A Nanobody Against an MPN Domain-Containing Protein, One Substitution Round at a Time

The most distinctive residue of this site was an arginine near the start of the target chain, a positive charge with hydrophobic neighbors. The target was an MPN domain-containing protein from Gammaproteobacteria, and the binder was a nanobody, a single antibody domain that binds mainly through three loops called CDR1, CDR2 and CDR3.

Target sequence: MNLLRPRIALLEYEVFMVVFLDSQHKVIAIEEMFRGSISSASVYPREVAKAVLMHNAVAVIFAHNHPSGQTDPSLADKDITHALMNALSLFDVRVLDHFIFGAGPTVSMAERGML

Starting nanobody sequence: QVQLVESGGGLVQAGGSLRLSCAASGSIGSLNDMGWYRQAPGKQRELVAAISDDGETGYADSVKGRFTISRDNAKNTVYLQMNSLKPGDTAVYYCNLDNVPYFRLKHYWGQGTQVTVSS

Predicted structure:
């Protein structure tokens, strides 16, 4: 399920996607969970946790796009990621990565040491 | 590990067409998407179009309706059909393959091919 770049990289608005994974590293589902400015005020850990439990996921990958085109993670991106990691740790759900898409090359926050 | 070879660039008059090709070889895997980026002098490299291994596509607004990306998975080749070309499309076009084996992102780039659109 590597379809995110064609789907979201060039949108003129922000979307926040969650990839839900099972214990065998298989993708269970990919959902657009939030739309609009992506910040701690617009991304709700409660809703992510509910979706994780609904899918029986044991791990997730996050992704969102930057309409500006640049793909370097912002401070807000780091804050959101850590808030979600903290919330999901209560359910032993691991956040594997957060991908940033845009007109620039795709960025992995895990590869950047930001998780 | 993966090599990308672009072809099809050149000089064309405004309103004309070109078709870019990019052949991928090496250890490509089945979980990838491919795309075309372009870079004009003094500007940053920007994604023009992308296509997944199952054929889902995305386009920059500046090229929608004029450019079409396609791929032949048997040949591991991606194409960019560029119609109704404008001087603003003048750039070096780079083929890219993004591969996420075991959820680890790998970027592969071609050498680029020049497209020049004269008015």
């Amino acid at each position: 399920m590597n379809l995110l770049r064609p789907r979201i990289a060039l949108l003129e608005y922000e979307v926040f996607m969650v990839v839900f994974l099972d214990s065998q590293h298989k993708v269970i589902a990919i959902e657009e969970m939030f739309r609009g400015s992506i910040s701690s005020a617009s991304v709700y850990p409660r809703e992510v946790a509910k979706a994780v439990l609904m899918h029986n996921a044991v791990a997730v990958i996050f992704a969102h796009n930057h309409p500006s085109g640049q793909t370097d993670p912002s401070l807000a991106d780091k804050d959101i990621t850590h808030a979600l990691m903290n919330a999901l740790s209560l359910f032993d759900v691991r956040v594997l990565d957060h991908f940033i898409f845009g007109a620039g090359p795709t960025v992995s926050m895990a590869e950047r040491g930001m998780l | 590990q993966v090599q990308l070879v672009e072809s099809g660039g050149g000089l064309v008059q405004a309103g004309g067409s070109l078709r870019l090709s990019c052949a991928a070889s090496g250890s490509i895997g089945s979980l990838n998407d491919m795309g075309w980026y372009r870079q004009a002098p003094g500007k940053q490299r920007e994604l023009v179009a992308a296509i997944s291994d199952d054929g889902e596509t995305g386009y920059a607004d500046s090229v929608k309706g004029r450019f079409t990306i396609s791929r032949d998975n048997a040949k591991n080749t991606v194409y960019l059909q560029m119609n109704s070309l404008k001087p603003g499309d003048t750039a070096v076009y780079y083929c890219n393959l993004d591969n996420v084996p075991y959820f680890r992102l790998k970027h592969y780039w071609g050498q680029g091919t020049q497209v020049t659109v004269s008015s």

Residues were numbered sequentially along each chain as shown, not by an antibody scheme. The arginine was the target's Arg5. In the starting design, the binder's Asp33 and Asp98 formed salt bridges with it, and Tyr37 and Asn96 hydrogen-bonded to it. Elsewhere, binder Phe103 packed on the target's Leu21 and Ile61, Leu105 on Phe99 and Thr106, and His107 on Pro105 and Thr106. Structures and outcomes alike were computed: designs were judged by predicted interface scores, not by measured affinities.

Each round was compared with the baseline, the best design so far. The first round put threonine in place of Gly35, in CDR1, where the glycine made only slight contact with the target's Arg5. The variant scored far below the baseline, which stayed unchanged. The model gave no placement that could be trusted, so there were no new contacts to read. Glycine has no side chain, and the likely problem was the added bulk beside Arg5.

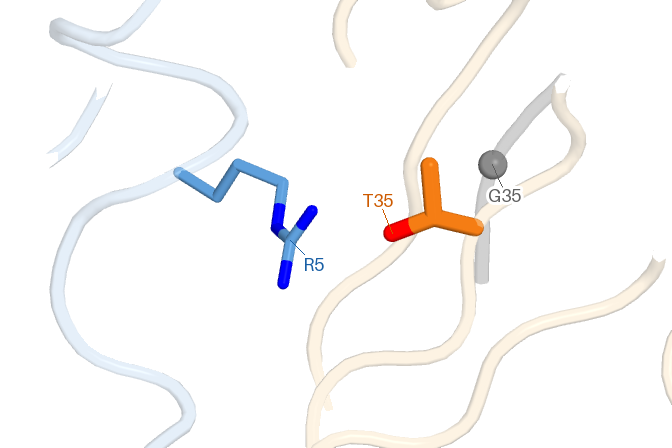
Threonine in place of binder Gly35, with the old side chain in gray, the new one in orange and the target's Arg5 in blue. Here and below, any dashes link polar atoms that lie close in one sampled model; the text counts only contacts that most of the models share.

The next round placed asparagine in place of Leu31, also in CDR1. The leucine's backbone hydrogen-bonded to the target's Asn2. This variant scored above the baseline and replaced it. The same backbone bond was present afterward, so the listed contacts did not explain the gain. Perhaps a polar side chain simply suited the neighborhood of polar Asn2 better than a greasy one.

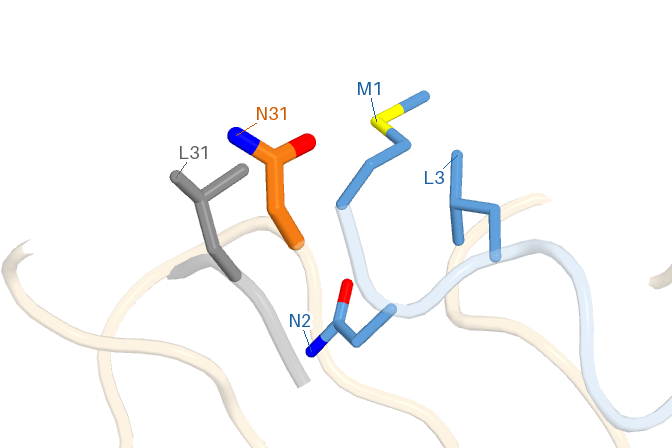
Asparagine in place of binder Leu31, near the target's Met1, Asn2 and Leu3.

Attention then moved to CDR2, with valine in place of Ser52, which had packed on the target's Leu3. Predicted affinity fell a long way, and the baseline was kept. Again the complex could not be modelled with confidence. Valine is bulkier than serine, and there may have been little room for it here.

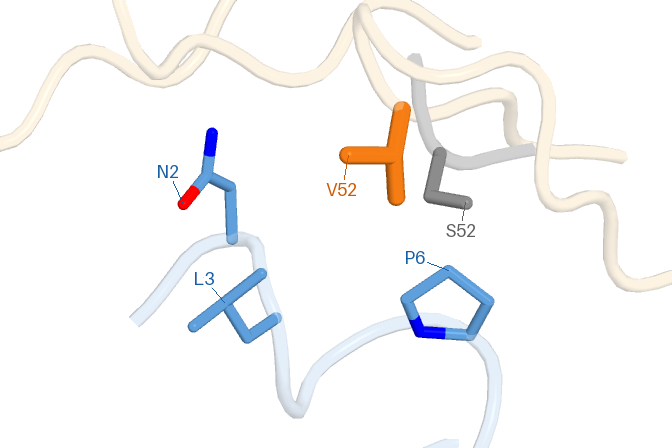
Valine in place of binder Ser52, near the target's Asn2, Leu3 and Pro6.

In CDR3, phenylalanine took the place of His107. The histidine had packed on the target's Pro105 and Thr106, and its side chain had hydrogen-bonded to the backbone of Thr106. The substitution scored far below the baseline, which stood. No reliable pose emerged. Phenylalanine is aromatic too, but its side chain cannot hydrogen-bond in the ordinary way, which probably mattered.

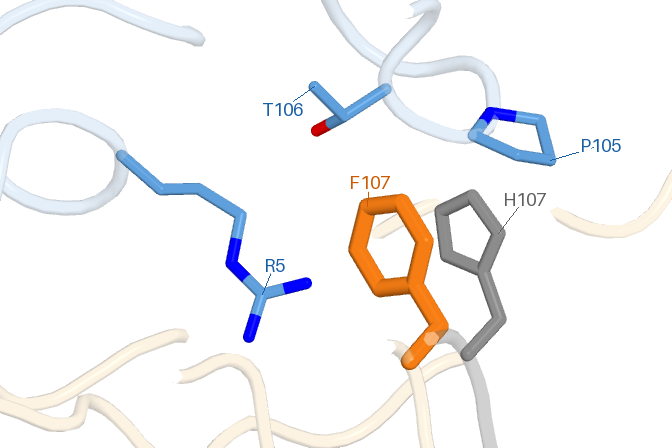
Phenylalanine in place of binder His107, near the target's Arg5, Pro105 and Thr106.

The following round combined serine in place of Gly35, aspartate in place of Ser52 and glutamate in place of Asp53. Gly35 lay lightly against the target's Arg5, Ser52 packed on Leu3, and Asp53 made slight contact with Leu3. Together they scored below the baseline, so none was carried forward. Ser35 did gain a hydrogen bond to Arg5, and Val100 now packed on Phe99. But Asp52 only brushed Asn2 and Pro6, Glu53 only brushed Asn2, and the backbone bonds from binder Asn31 and Asp98 to Asn2 were gone. A charged aspartate was probably a poor replacement for serine's packing on Leu3, though the round did not isolate it.

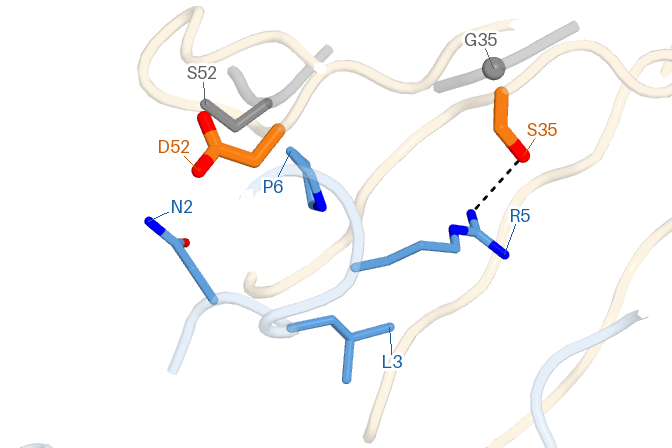
Aspartate in place of binder Ser52 and serine in place of Gly35, near the target's Asn2, Leu3, Arg5 and Pro6.

Next came leucine in place of Asn32 in CDR1, together with arginine in place of Val100 in CDR3. Asn32 touched the target's Asn2 lightly, while Val100 packed on Met1. The pair scored far below the baseline, which was retained, and the model offered no dependable pose. One plausible reason is that a charged arginine suited the nonpolar contact with Met1 poorly, but the two substitutions were not separated.

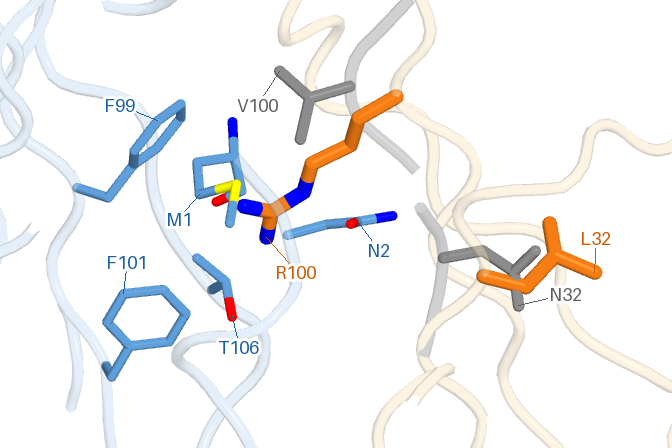
Arginine in place of binder Val100 and leucine in place of Asn32, laid onto the earlier design's pose, near the target's Met1, Asn2, Phe99, Phe101 and Thr106.

Another combination put alanine in place of Asp33, aspartate in place of Glu56 and leucine in place of Val100. Asp33 packed on the target's Asn2, Arg5 and Pro6 and held a salt bridge with Arg5; Glu56 packed on Arg7; Val100 packed on Met1. Predicted affinity rose by a large margin, and all three became part of the new baseline. Ala33 now packed on Leu4. Asp56 packed on Arg5 and Pro6, and its side chain hydrogen-bonded to the backbone of Arg7. Leu100 packed on Leu3, Leu4 and Phe99. Elsewhere, Tyr37 gave up its hydrogen bond to Arg5 and packed on Gly104, Asp53 gained a hydrogen bond to Asn2, and Phe103 reached Val27, while Leu47 no longer packed on Arg5 and Asn31 lost its backbone bond to Asn2. The larger nonpolar side chain at position 100 may have helped among those hydrophobic residues, though no single substitution can claim the gain.

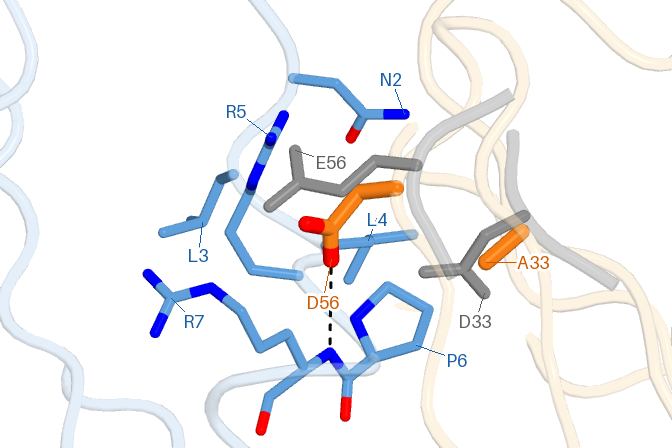
Aspartate in place of binder Glu56 and alanine in place of Asp33, near the target's Asn2, Leu3, Leu4, Arg5, Pro6 and Arg7.

The baseline was then given isoleucine in place of Asn31 and asparagine in place of His107. Asn31 made light contact with the target's Met1, Asn2 and Leu4; His107 still packed on Pro105 and Thr106 and hydrogen-bonded to the backbone of Thr106. The result was far below the baseline, with no trustworthy pose, and neither was kept. Asparagine is smaller than histidine and lacks its ring, so it probably offered Pro105 less to pack against; the isoleucine's share is unknown.

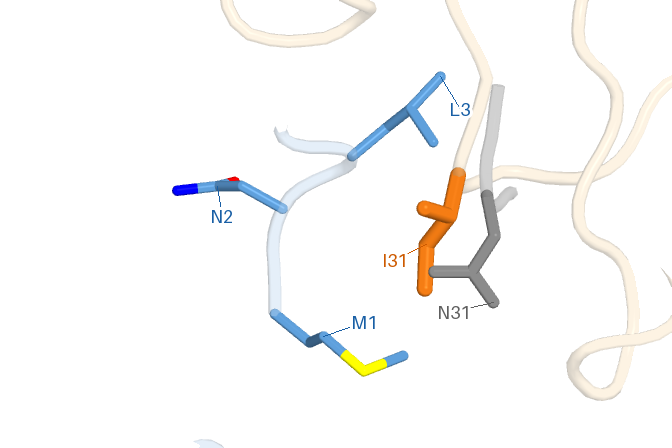
Isoleucine in place of binder Asn31, near the target's Met1, Asn2 and Leu3.

Asparagine in place of His107 appeared again, now with tyrosine in place of Asp53 and glutamate in place of Asp98. His107 had the contacts just described, Asp53 hydrogen-bonded to the target's Asn2, and Asp98 lay lightly against Leu4 and Thr106. This variant scored below the baseline, which did not change. Glu98 packed on Thr106 and hydrogen-bonded to it, including to its backbone, and Tyr37 gained a hydrogen bond to the backbone of Gly104. Against that, Asn107 made only slight contact with Pro105 and Thr106, Tyr53 only grazed Asn2, and Leu105 no longer packed on Phe99. The new bonds apparently did not make up for the lost packing.

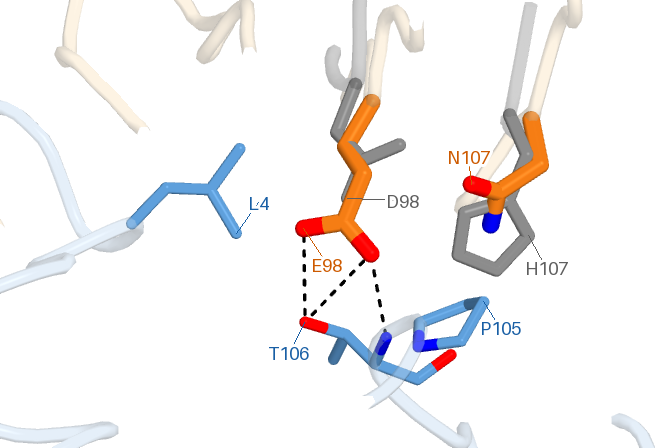
Glutamate in place of binder Asp98 and asparagine in place of His107, near the target's Leu4, Pro105 and Thr106.

Another round joined leucine in place of Asn32, serine in place of Thr57 and arginine in place of His107. Asn32 made a backbone hydrogen bond to the target's Asn2, Thr57 a backbone-to-backbone bond with Arg7, and His107 its usual contacts with Pro105 and Thr106. Predicted affinity dropped sharply and the baseline stood. With no confident model, the cause stayed open; arginine's length and full charge may have fitted poorly where histidine had packed.

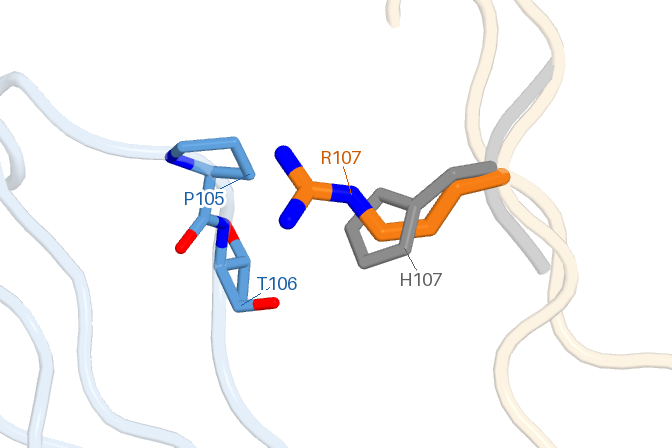
Arginine in place of binder His107, laid onto the earlier design's pose, near the target's Pro105 and Thr106.

Proline in place of Ala33, glutamate in place of Asp56 and phenylalanine in place of Leu105 followed. Ala33 packed on the target's Leu4, Asp56 on Arg5 and Pro6 with a side-chain hydrogen bond to the backbone of Arg7, and Leu105 on Phe99 and Thr106. The variant scored far below the baseline, and all three were dropped. No pose could be relied on. Phenylalanine may have been too large for leucine's place, but the blame cannot be divided.

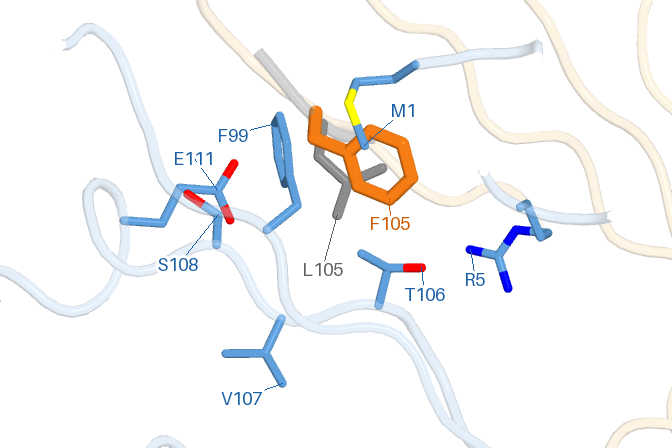
Phenylalanine in place of binder Leu105, near the target's Met1, Arg5, Phe99, Thr106, Val107, Ser108 and Glu111.

Two CDR3 positions changed next: arginine in place of Asn99, which touched the target's Leu4 slightly, and leucine in place of Phe103, which packed on Leu21, Val27 and Ile61. The score landed far below the baseline, which was kept, and the pose was again uncertain. Leucine is smaller than phenylalanine and has no ring, so it probably filled the hydrophobic site less well, but arginine may also have contributed.

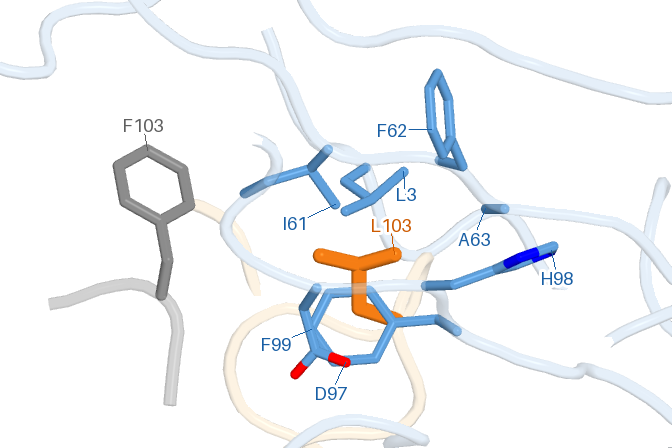
Leucine in place of binder Phe103, laid onto the earlier design's pose, near the target's Leu3, Ile61, Phe62, Ala63, Asp97, His98 and Phe99.

Leucine in place of Phe103 returned, this time beside leucine in place of Ala33. Phe103 had the same hydrophobic contacts as before, and Ala33 packed on the target's Leu4. The pair scored below the baseline, though not by the wide margin of the previous round, and was not adopted. Leu33 packed on Leu4 and Pro6, and Tyr37 hydrogen-bonded to the backbone of Gly104. Leu103 packed on Leu21, His25 and Ile61 but no longer on Val27, which fits the idea that a smaller side chain filled this site less fully.

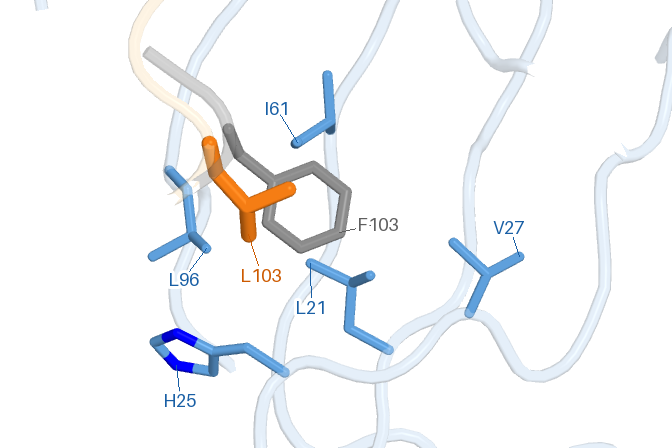
Leucine in place of binder Phe103, near the target's Leu21, His25, Val27, Ile61 and Leu96.

A single substitution followed in CDR2, glutamine in place of Thr57, whose backbone bonded to that of the target's Arg7. The score was level with the baseline, and threonine was retained. Gln57 only skimmed Pro6 and Arg7, while Leu105 gained packing on Ser108. That gain may have offset the lost backbone bond.

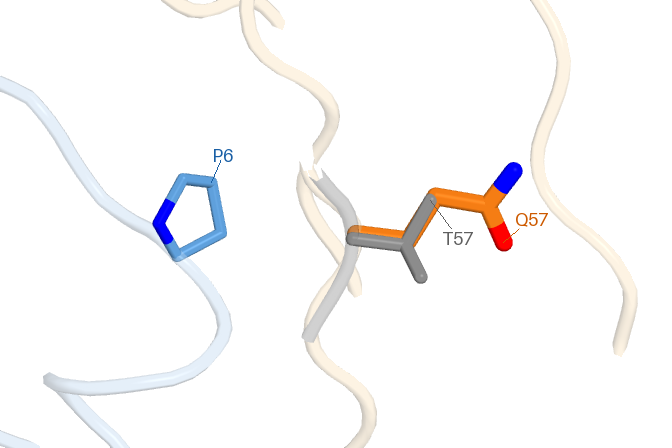
Glutamine in place of binder Thr57, near the target's Pro6.

Serine in place of Ala33 was then paired with glutamate in place of Asp54 in CDR2. Ala33 packed on the target's Leu4, and Asp54 made slight contact with Asn2. The pair scored above the baseline, and both were carried forward. Ser33 still packed on Leu4. Glu54 packed on Met1 and Asn2, and its side chain hydrogen-bonded to their backbone. Glutamate is longer than aspartate, which probably helped it reach them, though the pair was not tested apart.

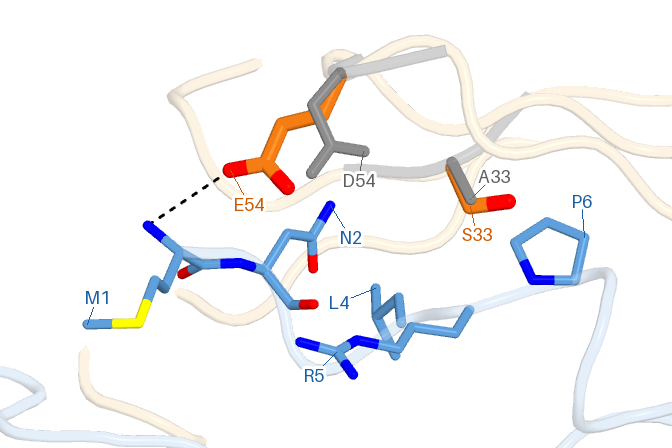
Glutamate in place of binder Asp54 and serine in place of Ala33, near the target's Met1, Asn2, Leu4, Arg5 and Pro6.

The last round set isoleucine in place of Phe103 and phenylalanine in place of His107. Phe103 packed on the target's Leu21, His25, Val27 and Ile61; His107 packed on Pro105 and Thr106 and hydrogen-bonded to the backbone of Thr106. The score fell far below the baseline, with no confident pose, and the baseline held. Isoleucine is smaller than phenylalanine and not aromatic, while phenylalanine could not replace histidine's hydrogen bond; either loss could have contributed.

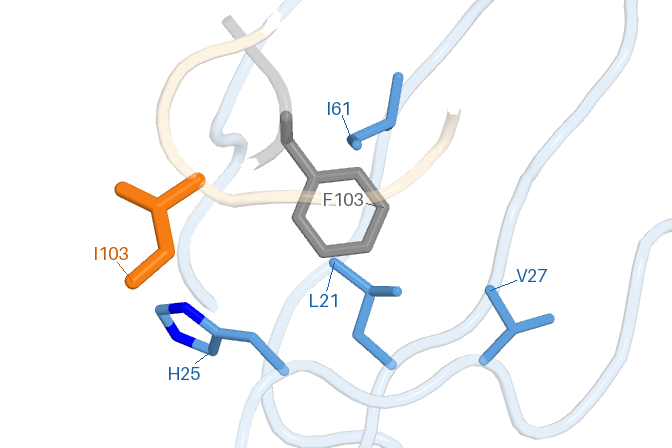
Isoleucine in place of binder Phe103, near the target's Leu21, His25, Val27 and Ile61.

The overall best was therefore the design from the round that brought in Ser33 and Glu54. It also carried Asn31, Asp56 and Leu100, and it scored far above the starting design.

Final nanobody sequence: QVQLVESGGGLVQAGGSLRLSCAASGSIGSNNSMGWYRQAPGKQRELVAAISDEGDTGYADSVKGRFTISRDNAKNTVYLQMNSLKPGDTAVYYCNLDNLPYFRLKHYWGQGTQVTVSS

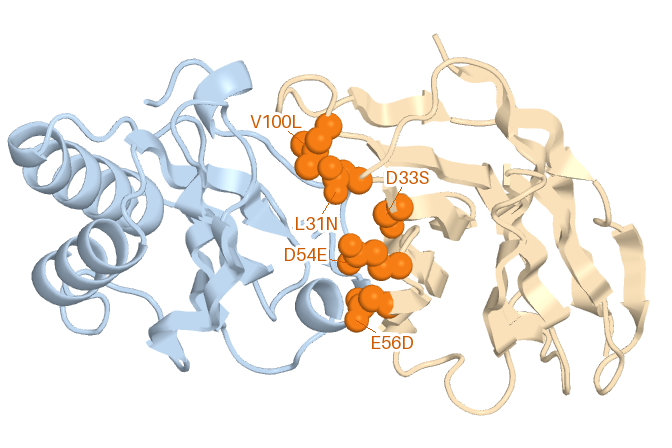
The whole final complex, with the target in pale blue, the binder in pale orange and the side chains that differ from the start as orange spheres.

What, then, did the predictions favor against this target? In CDR3, they favored a large aromatic side chain at position 103 for the hydrophobic site around Leu21, Val27 and Ile61; leucine and isoleucine appeared only in variants that lost ground. They favored histidine at 107, which both packed and hydrogen-bonded at Pro105 and Thr106. Phenylalanine alone scored far lower there, and asparagine and arginine appeared only in losing combinations. Leucine at 105 served Phe99 and Thr106, and leucine at 100 suited Leu3, Leu4 and Phe99, though neither was tested alone.

Along the target's first residues, the predictions favored polar asparagine at 31, a small residue at 33, and acidic side chains at 54 and 56 that could hydrogen-bond to the target's backbone, with the credit at 33, 54 and 56 still shared. Position 57 tolerated glutamine. The advice is to avoid bulk at 35 and valine at 52, and to be wary of arginine at 99 or 100, where it was seen only in losing pairs. Finally, a salt bridge to Arg5 should not be treated as essential: the largest predicted gain came in a round that removed one.